# Which side chains does a nanobody need against this bacterial profilin family protein?

## The target and its site

The target is a profilin family protein from Streptomyces virginiae, and the sequence used here may be just one domain of it. Profilins are best known as small actin-binding proteins.

Target sequence: MVTPFETHAGTLEALAIGGVDGNLYGTSDRSSWLPSQAELRGIVTTLTKKEAEAQLVVQGERFVVVNRDDRQVVGKNSAKAILAVATAKIVLIARVDESSVKKTPQALAVLGRRASHYASNGY

The binder is a nanobody, a single antibody domain that reaches its target mostly through three loops, CDR1, CDR2 and CDR3.

Starting binder: QVQLAESGGGLVQPGGSLRLSCSASGGTSYIILMGWYRQAPGKQRELVASIFIFDPSLTNYADSVKGRFTISRDNVEKRVYLEMNNLKPEDTAVYYCNAEDLFRSYWGQGTQVTVSS

Modelled complex:
Amino acid sequence: MVTPFETHAGTLEALAIGGVDGNLYGTSDRSSWLPSQAELRGIVTTLTKKEAEAQLVVQGERFVVVNRDDRQVVGKNSAKAILAVATAKIVLIARVDESSVKKTPQALAVLGRRASHYASNGY
Amino acid sequence: QVQLAESGGGLVQPGGSLRLSCSASGGTSYIILMGWYRQAPGKQRELVASIFIFDPSLTNYADSVKGRFTISRDNVEKRVYLEMNNLKPEDTAVYYCNAEDLFRSYWGQGTQVTVSS
């Protein structure tokens, strides 16, 4: 019996999941979506500190933080948007095509539901 | 397509022990989380225990089984075990193996555990 998590393929270009310590557990695209340990830790820092930098770095690319709250951050450059959400133990990082900027609310909702799934399982 | 094979269920007296096993096969390279759920008649399915495959220190247990049940994994294979000790009648349920990748949740067919005198 298989239960798909709804709408990933139509909303997110890529998804990765790691620990808040920066260990990468999985990625939807091993050729193009491999945040480093240092980059994952940087995303967690941005989510947890008010004075955090106005930039994210993922795979050596810089993204300007354009929206941030207690649980989530959105960063952008000219080509891509990055969405990240953290739970107590897990960080979820997604890439969205810049031409899909209007999808950002829907993409955040998808990522938020996945994060809530892990939080409800104690992660 | 990922397939889960469960074993180890059965009938046991209160205070007894059972060991459940679940093996994942098929396209398993993206599995990141495995665990056990249970469902008793007239109740909702509930999480019993889960473990991250690539970081086995990340485990979780339902409060009702802490100290009695232990989840573990094989070092090499996508296989998990649930050691159930000091079993109680309220542990009677169908136990389902669950595995997750980034996109999907996979379920076994279930194995019956019955704790009765």
């Amino acid at each position: 019996m298989v239960t798909p998590f709804e709408t990933h393929a139509g909303t997110l270009e890529a998804l990765a999941i790691g620990g808040v310590d920066g260990n990468l557990y999985g990625t939807s695209d091993r050729s193009s979506w491999l945040p480093s340990q240092a980059e994952l830790r940087g995303i967690v820092t941005t989510l947890t500190k008010k004075e955090a930098e106005a930039q994210l770095v993922v795979q050596g690319e810089r993204f300007v933080v354009v929206n941030r709250d207690d649980r989530q951050v959105v960063g952008k450059n000219s080509a891509k948007a990055i969405l990240a959400v953290a739970t107590a133990k897990i960080v979820l990082i997604a890439r969205v095509d810049e031409s899909s900027v209007k999808k950002t609310p829907q993409a955040l909702a998808v990522l938020g539901r996945r994060a809530s799934h892990y939080a409800s399982n104690g992660y | 397509q990922v397939q889960l094979a469960e074993s180890g269920g059965g009938l046991v007296q209160p205070g007894g022990s059972l060991r459940l096993s679940c093996s994942a096969s098929g396209g398993t390279s993206y599995i990141i989380l495995m665990g056990w759920y249970r469902q008793a008649p007239g109740k909702q399915r509930e999480l019993v225990a889960s473990i991250f495959i690539f970081d086995p220190s990340l485990t979780n247990y339902a409060d009702s089984v802490k100290g009695r049940f232990t989840i573990s994994r094989d070092n090499v294979e996508k296989r998990v075990y649930l050691e159930m000790n000091n079993l109680k009648p309220e542990d009677t349920a169908v136990y389902y193996c669950n595995a997750e990748d980034l996109f999907r949740s996979y379920w076994g067919q279930g194995t019956q555990v019955t704790v009765s005198s």

Numbering is sequential along each chain, not an antibody scheme. Everything below, structures and outcomes alike, is a model's prediction; nothing here has been measured at the bench.

The site on the target is a mix of greasy, aromatic and polar surface. Its first strand (Val2 to Pro4, then Phe5) runs along CDR3. Leu15, Ile17 and Tyr25 offer hydrophobic and aromatic surface, with Thr27, Ser28 and Arg30 close by. A helix contributes Arg114, His117, Tyr118 and Asn121, and Tyr123 sits just beyond it. In the starting model, the binder's Phe52 sits among Tyr25, Ile90, Tyr118 and Tyr123, while CDR3 lines up with the first strand through backbone hydrogen bonds.

Each trial below changes the running best, meaning the best design so far.

## CDR1 at the tyrosines, CDR3 at the first strand

Trial 1 is p.Leu33Phe, in CDR1. This substitution may render the binder, relative to the running best, far less potent at binding the target, by the model's estimate. Leu33 starts out against the target's Tyr118 and Tyr123. With Phe33 the model cannot settle on a reliable placement, so there are no new contacts to read. The larger ring may simply be hard to fit here. The running best keeps Leu33.

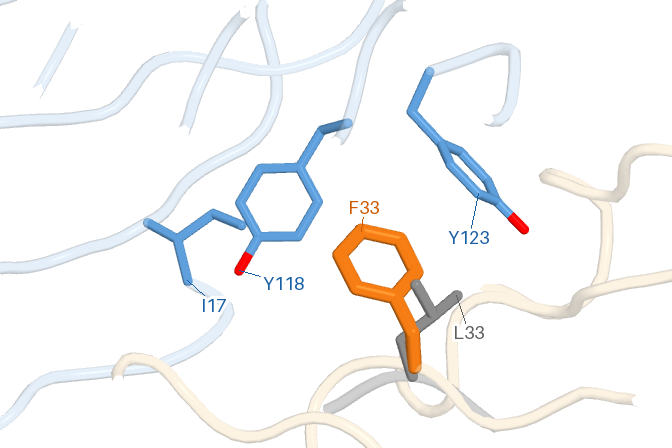
Close-up of p.Leu33Phe, with the old side chain in gray, the new one in orange and the target's Ile17, Tyr118 and Tyr123 in blue. Throughout, dashed lines are the polar contacts of just the one model drawn; the text goes by what most predictions agree on, which may be fewer bonds.

Trial 2 is p.Ser105Gly, in CDR3. For this substitution, the model expects binding to hold. Ser105 pairs backbone to backbone with the target's Thr3 and also touches Phe5. Gly105 gives up the Phe5 contact but keeps the pairing, which needs no side chain; that probably explains the small effect. The running best stays as it is, with Ser105.

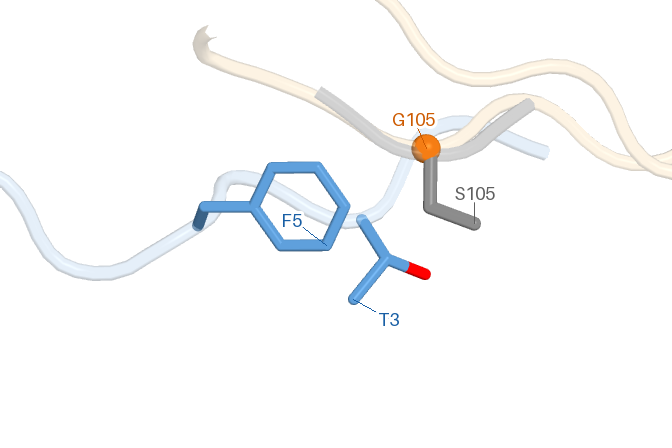
Close-up of p.Ser105Gly beside the target's Thr3 and Phe5.

Trial 3 is p.Arg104Tyr, one position earlier in CDR3. If the binder undergoes this substitution, its complex with the target is predicted to form more readily. Both side chains lie against the target's Val2 and Pro4, so the list of neighbors doesn't change. What changes is the chemistry: an aromatic ring likely suits these two nonpolar residues better than a charged arginine does. Tyr104 is carried forward in a new running best.

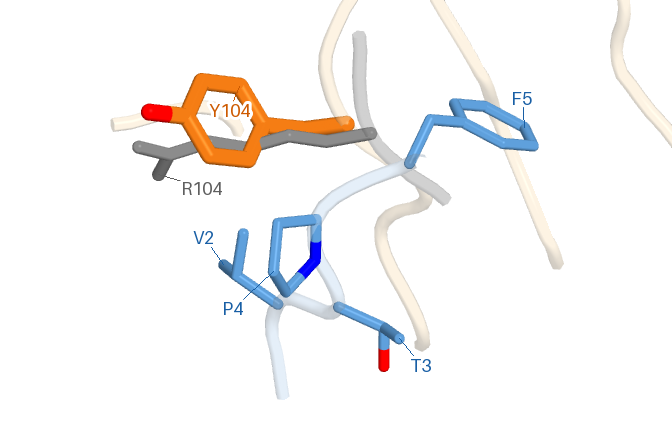
Close-up of p.Arg104Tyr beside the target's Val2, Thr3, Pro4 and Phe5.

## CDR2 and CDR1 around Tyr25 and Arg30

Trial 4 is p.Leu58Glu, in CDR2. Mutation: p.Leu58Glu; predicted binding call: weakened relative to the running best. Leu58 rests against the target's Tyr25, Lys89 and Tyr123. Glu58 forms a salt bridge with Lys89 and a backbone hydrogen bond to Tyr123, but it leaves Tyr25, and the binder's Phe52 loses Tyr118. The new charge pair apparently doesn't repay the lost hydrophobic contact. Leu58 stays.

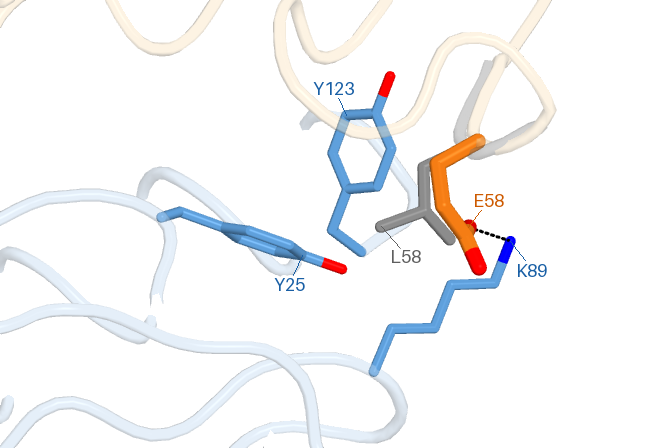
Close-up of p.Leu58Glu beside the target's Tyr25, Lys89 and Tyr123.

Trial 5 combines p.Ser29Trp and p.Tyr30Trp, neighbors in CDR1. It is this pair that is being evaluated, and the resulting binder is predicted to be about as tight a binder of the target as the running best. Ser29 makes a backbone hydrogen bond to the target's Arg30, and Trp29 loses it, making only slight contact nearby. Trp30, on the other hand, spreads from Arg30 alone to Tyr25, Gly26 and Thr27 as well. The gain and the loss may roughly cancel. Neither tryptophan is carried forward.

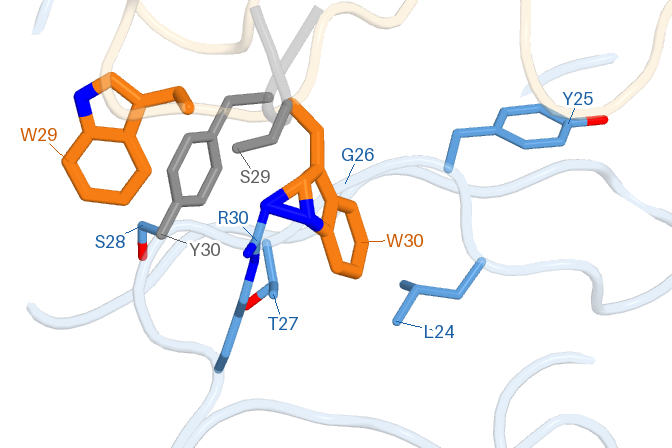
Close-up of p.Ser29Trp and p.Tyr30Trp beside the target's Leu24, Tyr25, Gly26, Thr27, Ser28 and Arg30.

## All three loops, from the helix to the strands

Trial 6 combines p.Glu100Phe and p.Leu102Asp, both in CDR3. Against the running best, the double variant is predicted to lose heavily on affinity. Glu100 hydrogen-bonds to the target's His117 and touches Phe5, while Leu102 sits against Leu15, Ile17 and Thr27. With both replaced, the model finds no placement it trusts. A charged aspartate is a poor match for Leu15 and Ile17, which may contribute, but the pair can't be split into separate effects. The running best keeps Glu100 and Leu102.

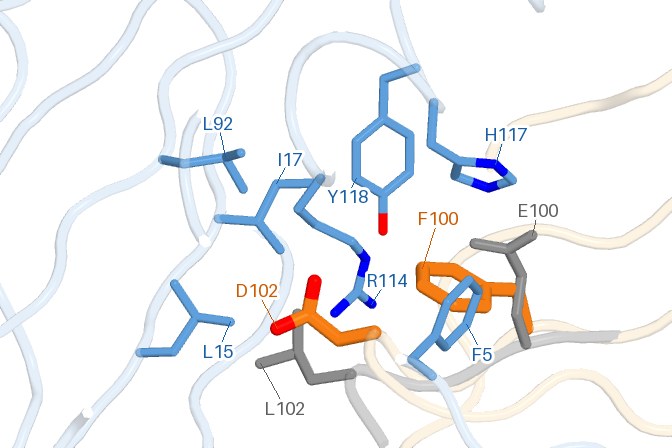
Close-up of p.Glu100Phe and p.Leu102Asp, laid onto the earlier design's pose, with the target's Phe5, Leu15, Ile17, Leu92, Arg114, His117 and Tyr118.

Trial 7 combines p.Leu33Trp in CDR1 with p.Ser50Ile and p.Asp55Met in CDR2. Together they may render the binder, relative to the running best, far less potent at binding the target, according to the prediction. Trp33 keeps Tyr118 but loses Tyr123. Ser50 gives up two hydrogen bonds to Tyr123, one from its backbone and one from its side chain, and Ile50 only rests against Asn121 and Tyr123. Met55 still touches Tyr25 without the hydrogen bond Asp55 makes there. Lost polar contacts probably matter, though no single substitution can be blamed. All three are dropped.

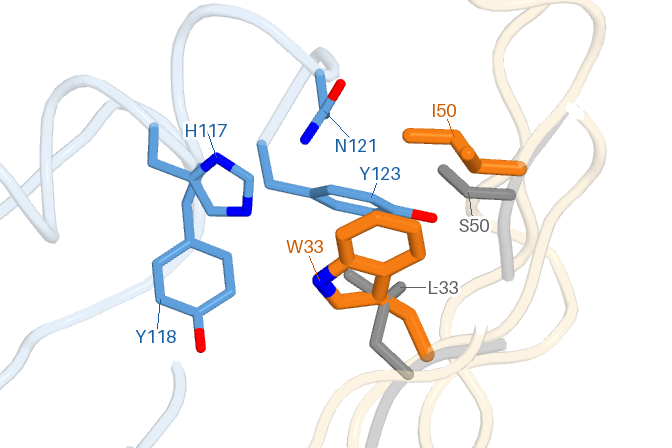
Close-up of p.Leu33Trp and p.Ser50Ile beside the target's His117, Tyr118, Asn121 and Tyr123.

Trial 8 combines p.Phe103Leu and p.Ser105Gly, in CDR3. For this pair, the model expects binding to rise. Leu103 keeps the backbone pairing with the target's Phe5 and reaches Thr7 and His8 as well as Ser28, where Phe103 touches only Ser28. Gly105 again keeps its pairing with Thr3. Nearby, the binder's Glu100 gains a salt bridge with Arg114. Since p.Ser105Gly is about neutral alone in trial 2, Leu103 is the likelier source of the gain, but it isn't tested by itself. Both substitutions join the running best.

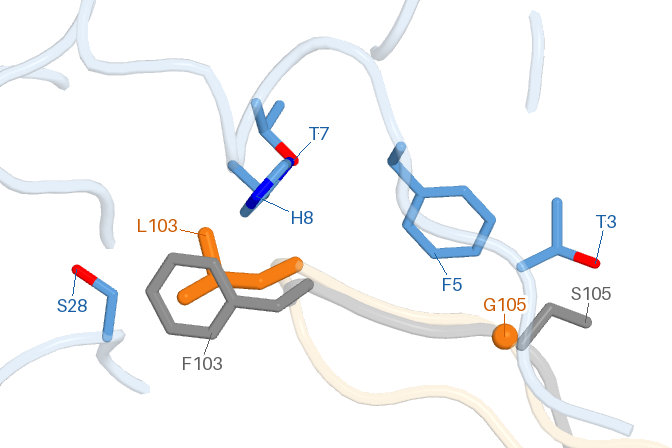
Close-up of p.Phe103Leu and p.Ser105Gly beside the target's Thr3, Phe5, Thr7, His8 and Ser28.

Trial 9 returns to p.Leu33Phe, now on the updated running best. If the binder undergoes this substitution, its complex with the target is predicted to form less readily. This time the model does place the ring, against both Tyr118 and Tyr123, where Leu33 touches only Tyr123. But the binder's Leu47 loses Asn121, and Phe52 loses Ile17 and Tyr118. The bulkier ring may gain its contact at its neighbors' expense. Leu33 stays.

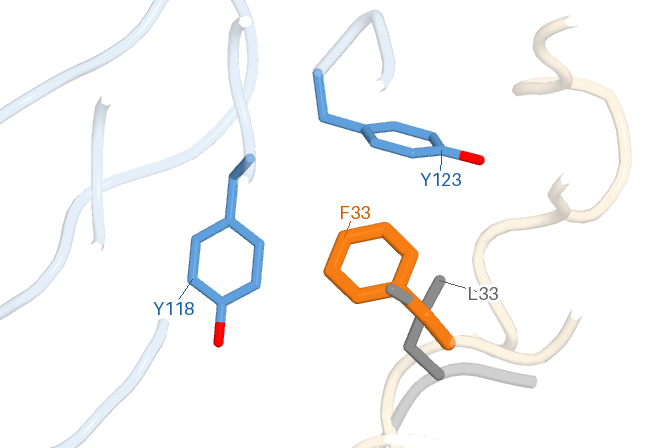
Close-up of p.Leu33Phe on the updated running best, beside the target's Tyr118 and Tyr123.

## CDR1, CDR2 and CDR3 in combination

Trial 10 combines p.Tyr30Trp in CDR1 with p.Gly105Tyr in CDR3. Mutations: p.Tyr30Trp and p.Gly105Tyr; predicted binding call: strongly weakened relative to the running best. Trp30 keeps the same neighbors as Tyr30: Thr27, Ser28 and Arg30. Tyr105 touches Phe5 and hydrogen-bonds to His117, yet the backbone pairing with Thr3 disappears. That loss is a plausible cause, although the two changes aren't separated. Tyr30 and Gly105 remain.

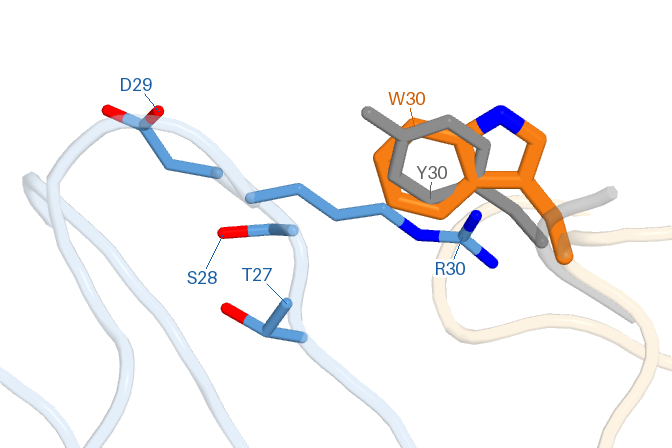
Close-up of p.Tyr30Trp beside the target's Thr27, Ser28, Asp29 and Arg30.

Trial 11 combines p.Tyr30Asp in CDR1 with p.Asp55Leu and p.Thr59Val in CDR2. It is this trio that is being evaluated, and the resulting binder is predicted to be a looser binder of the target than the running best. Asp30 looks good on paper, with a salt bridge to the target's Arg30 and a side-chain hydrogen bond to the backbone of Thr27. Leu55, however, loses the hydrogen bond to Tyr25, and the backbone hydrogen bonds of Ser29 and Ser50 vanish too. Position 59 has only slight contact either way. The lost hydrogen bonds may outweigh the new ones, but the contacts don't assign the blame. None of the three is kept.

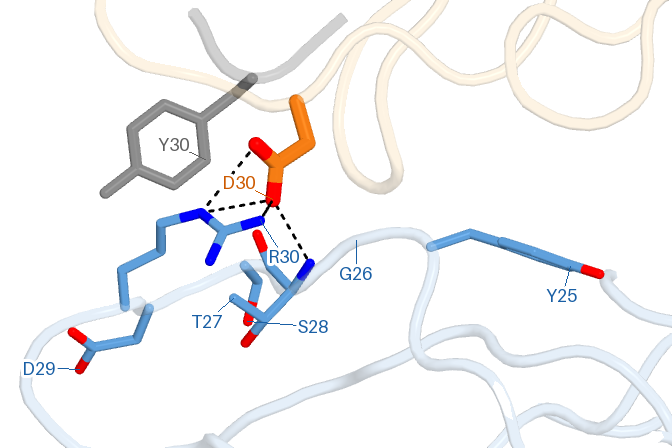
Close-up of p.Tyr30Asp beside the target's Tyr25, Gly26, Thr27, Ser28, Asp29 and Arg30.

Trial 12 combines p.Asp55Glu in CDR2 with p.Leu103Gln and p.Gly105Asp in CDR3. Against the running best, the triple variant is predicted to lose on affinity. Glu55 still touches Tyr25 but no longer hydrogen-bonds to it. Gln103 keeps its backbone pairing and His8 while losing Thr7 and Ser28. Asp105 keeps the pairing with Thr3 and adds contact with Phe5. The reduced contact at 55 and 103 fits the result, without showing which matters more. The running best is unchanged.

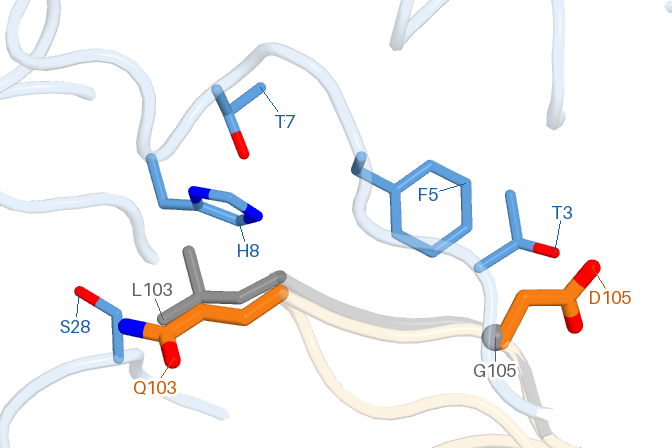
Close-up of p.Leu103Gln and p.Gly105Asp beside the target's Thr3, Phe5, Thr7, His8 and Ser28.

## The CDR2 aromatic and the loops beside it

Trial 13 is p.Phe52Asn, in CDR2. This substitution may render the binder, relative to the running best, far less potent at binding the target, the model suggests. Phe52 lies among the target's Ile17, Tyr25, Tyr118 and Tyr123. Asn52 hydrogen-bonds to Tyr123 and to the backbone of Asn121, but it abandons the other three. A small polar side chain can't replace that much hydrophobic and aromatic contact, which likely explains the large drop. Phe52 stays.

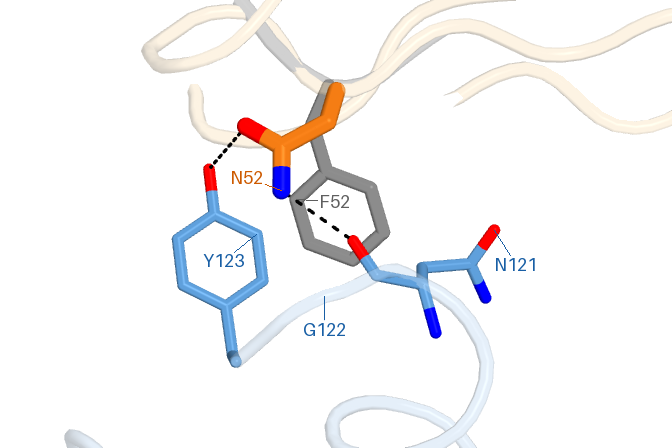
Close-up of p.Phe52Asn, with the old binder laid onto the new pose, beside the target's Asn121, Gly122 and Tyr123.

Trial 14 combines p.Tyr30Ser and p.Leu33Asp in CDR1 with p.Ser57Gly in CDR2. For this trio, the model expects binding to rise. Asp33 hydrogen-bonds to the target's Tyr118, where Leu33 has only Tyr123. Ser30 makes less contact than Tyr30, but the neighboring Ile32 moves from Ile17 to Leu15, Gly26 and Thr27. Asp55 loses its contact with Tyr25, and position 57 has no lasting contact before or after. The new polar contact at Tyr118 may help, though the trio isn't separated. All three are carried into a new running best.

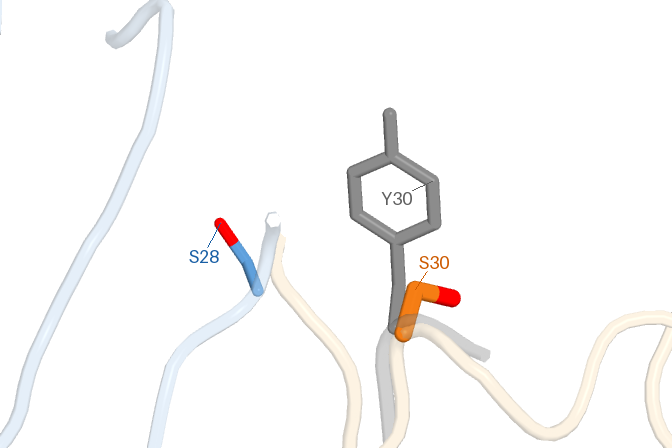
Close-up of p.Tyr30Ser, with the old binder laid onto the new pose, beside the target's Ser28.

Trial 15 is p.Thr59Ile, at the end of CDR2. If the binder undergoes this substitution, its complex with the target is predicted to form far less readily. Thr59 only grazes Tyr123, and Ile59 has no steady contact at all. Yet the whole binder shifts, and Ser29's backbone hydrogen bond to Arg30 is lost along with Ile32's contacts with Leu15 and Gly26. The local contacts don't explain why so modest a change does this. Thr59 stays.

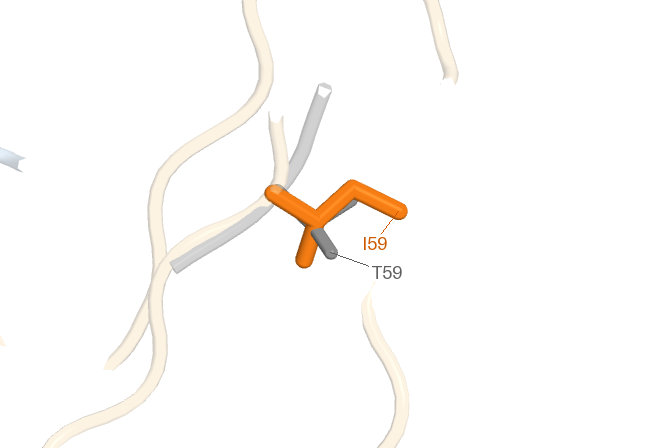
Close-up of p.Thr59Ile, with the old binder laid onto the new pose and no target residue close enough to be drawn.

Trial 16 is p.Ser29Gly, in CDR1. Mutation: p.Ser29Gly; predicted binding call: strongly weakened relative to the running best. The backbone hydrogen bond to Arg30 survives, but the binder shifts and Ile32 loses Leu15, Gly26 and Thr27. Glycine makes a backbone more flexible, which may loosen CDR1, though the contacts alone don't prove it. Ser29 stays.

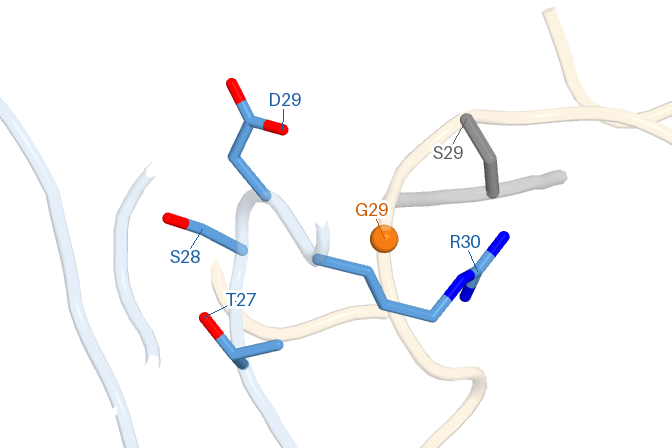
Close-up of p.Ser29Gly beside the target's Thr27, Ser28, Asp29 and Arg30.

The overall best is therefore the design from trial 14. It carries p.Tyr30Ser, p.Leu33Asp, p.Ser57Gly, p.Phe103Leu, p.Arg104Tyr and p.Ser105Gly, and it is predicted to bind far better than the start.

Final binder: QVQLAESGGGLVQPGGSLRLSCSASGGTSSIIDMGWYRQAPGKQRELVASIFIFDPGLTNYADSVKGRFTISRDNVEKRVYLEMNNLKPEDTAVYYCNAEDLLYGYWGQGTQVTVSS

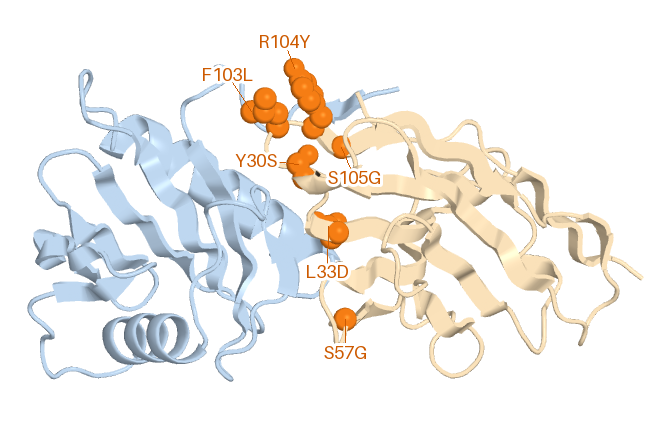
The whole final complex, with the target in pale blue, the binder in pale orange and the side chains that differ from the start as orange spheres.

## What this target wants from a binder

The predictions favor a large aromatic at position 52, set among the target's Ile17, Tyr25, Tyr118 and Tyr123; a small polar replacement costs a lot. In the final model Phe54 also covers much of the surface from Leu24 to Arg30, though it is never varied. Position 58 favors a hydrophobic side chain such as leucine over a charged one, even with Lys89 in reach.

In CDR3, an aromatic at 104 is favored over arginine against Val2 and Pro4. Position 105 works with a small residue that preserves the backbone pairing with Thr3; the larger ones appear only in losing combinations. Leucine at 103 looks favorable and glutamine less so, both judged from combinations. Glu100 and Leu102 are best left alone, the first facing His117 and Arg114, the second nonpolar surface, although they are only tested together.

At 33, phenylalanine fares badly twice and tryptophan sits in a losing trio, while aspartate belongs to a winning one, so a compact side chain able to hydrogen-bond to Tyr118 is a reasonable first choice. Ser50, with its hydrogen bonds to Tyr123, is worth keeping. Position 30 tolerates variety, with no clear preference. Position 55 is unresolved: its replacements all sit in losing combinations, yet the best design does without its contact with Tyr25.

Finally, avoid judging a position only by what it touches. Ser29 and Thr59 make little side-chain contact, yet changing either one alone to glycine or isoleucine, respectively, is predicted to shift the whole binder and weaken it badly.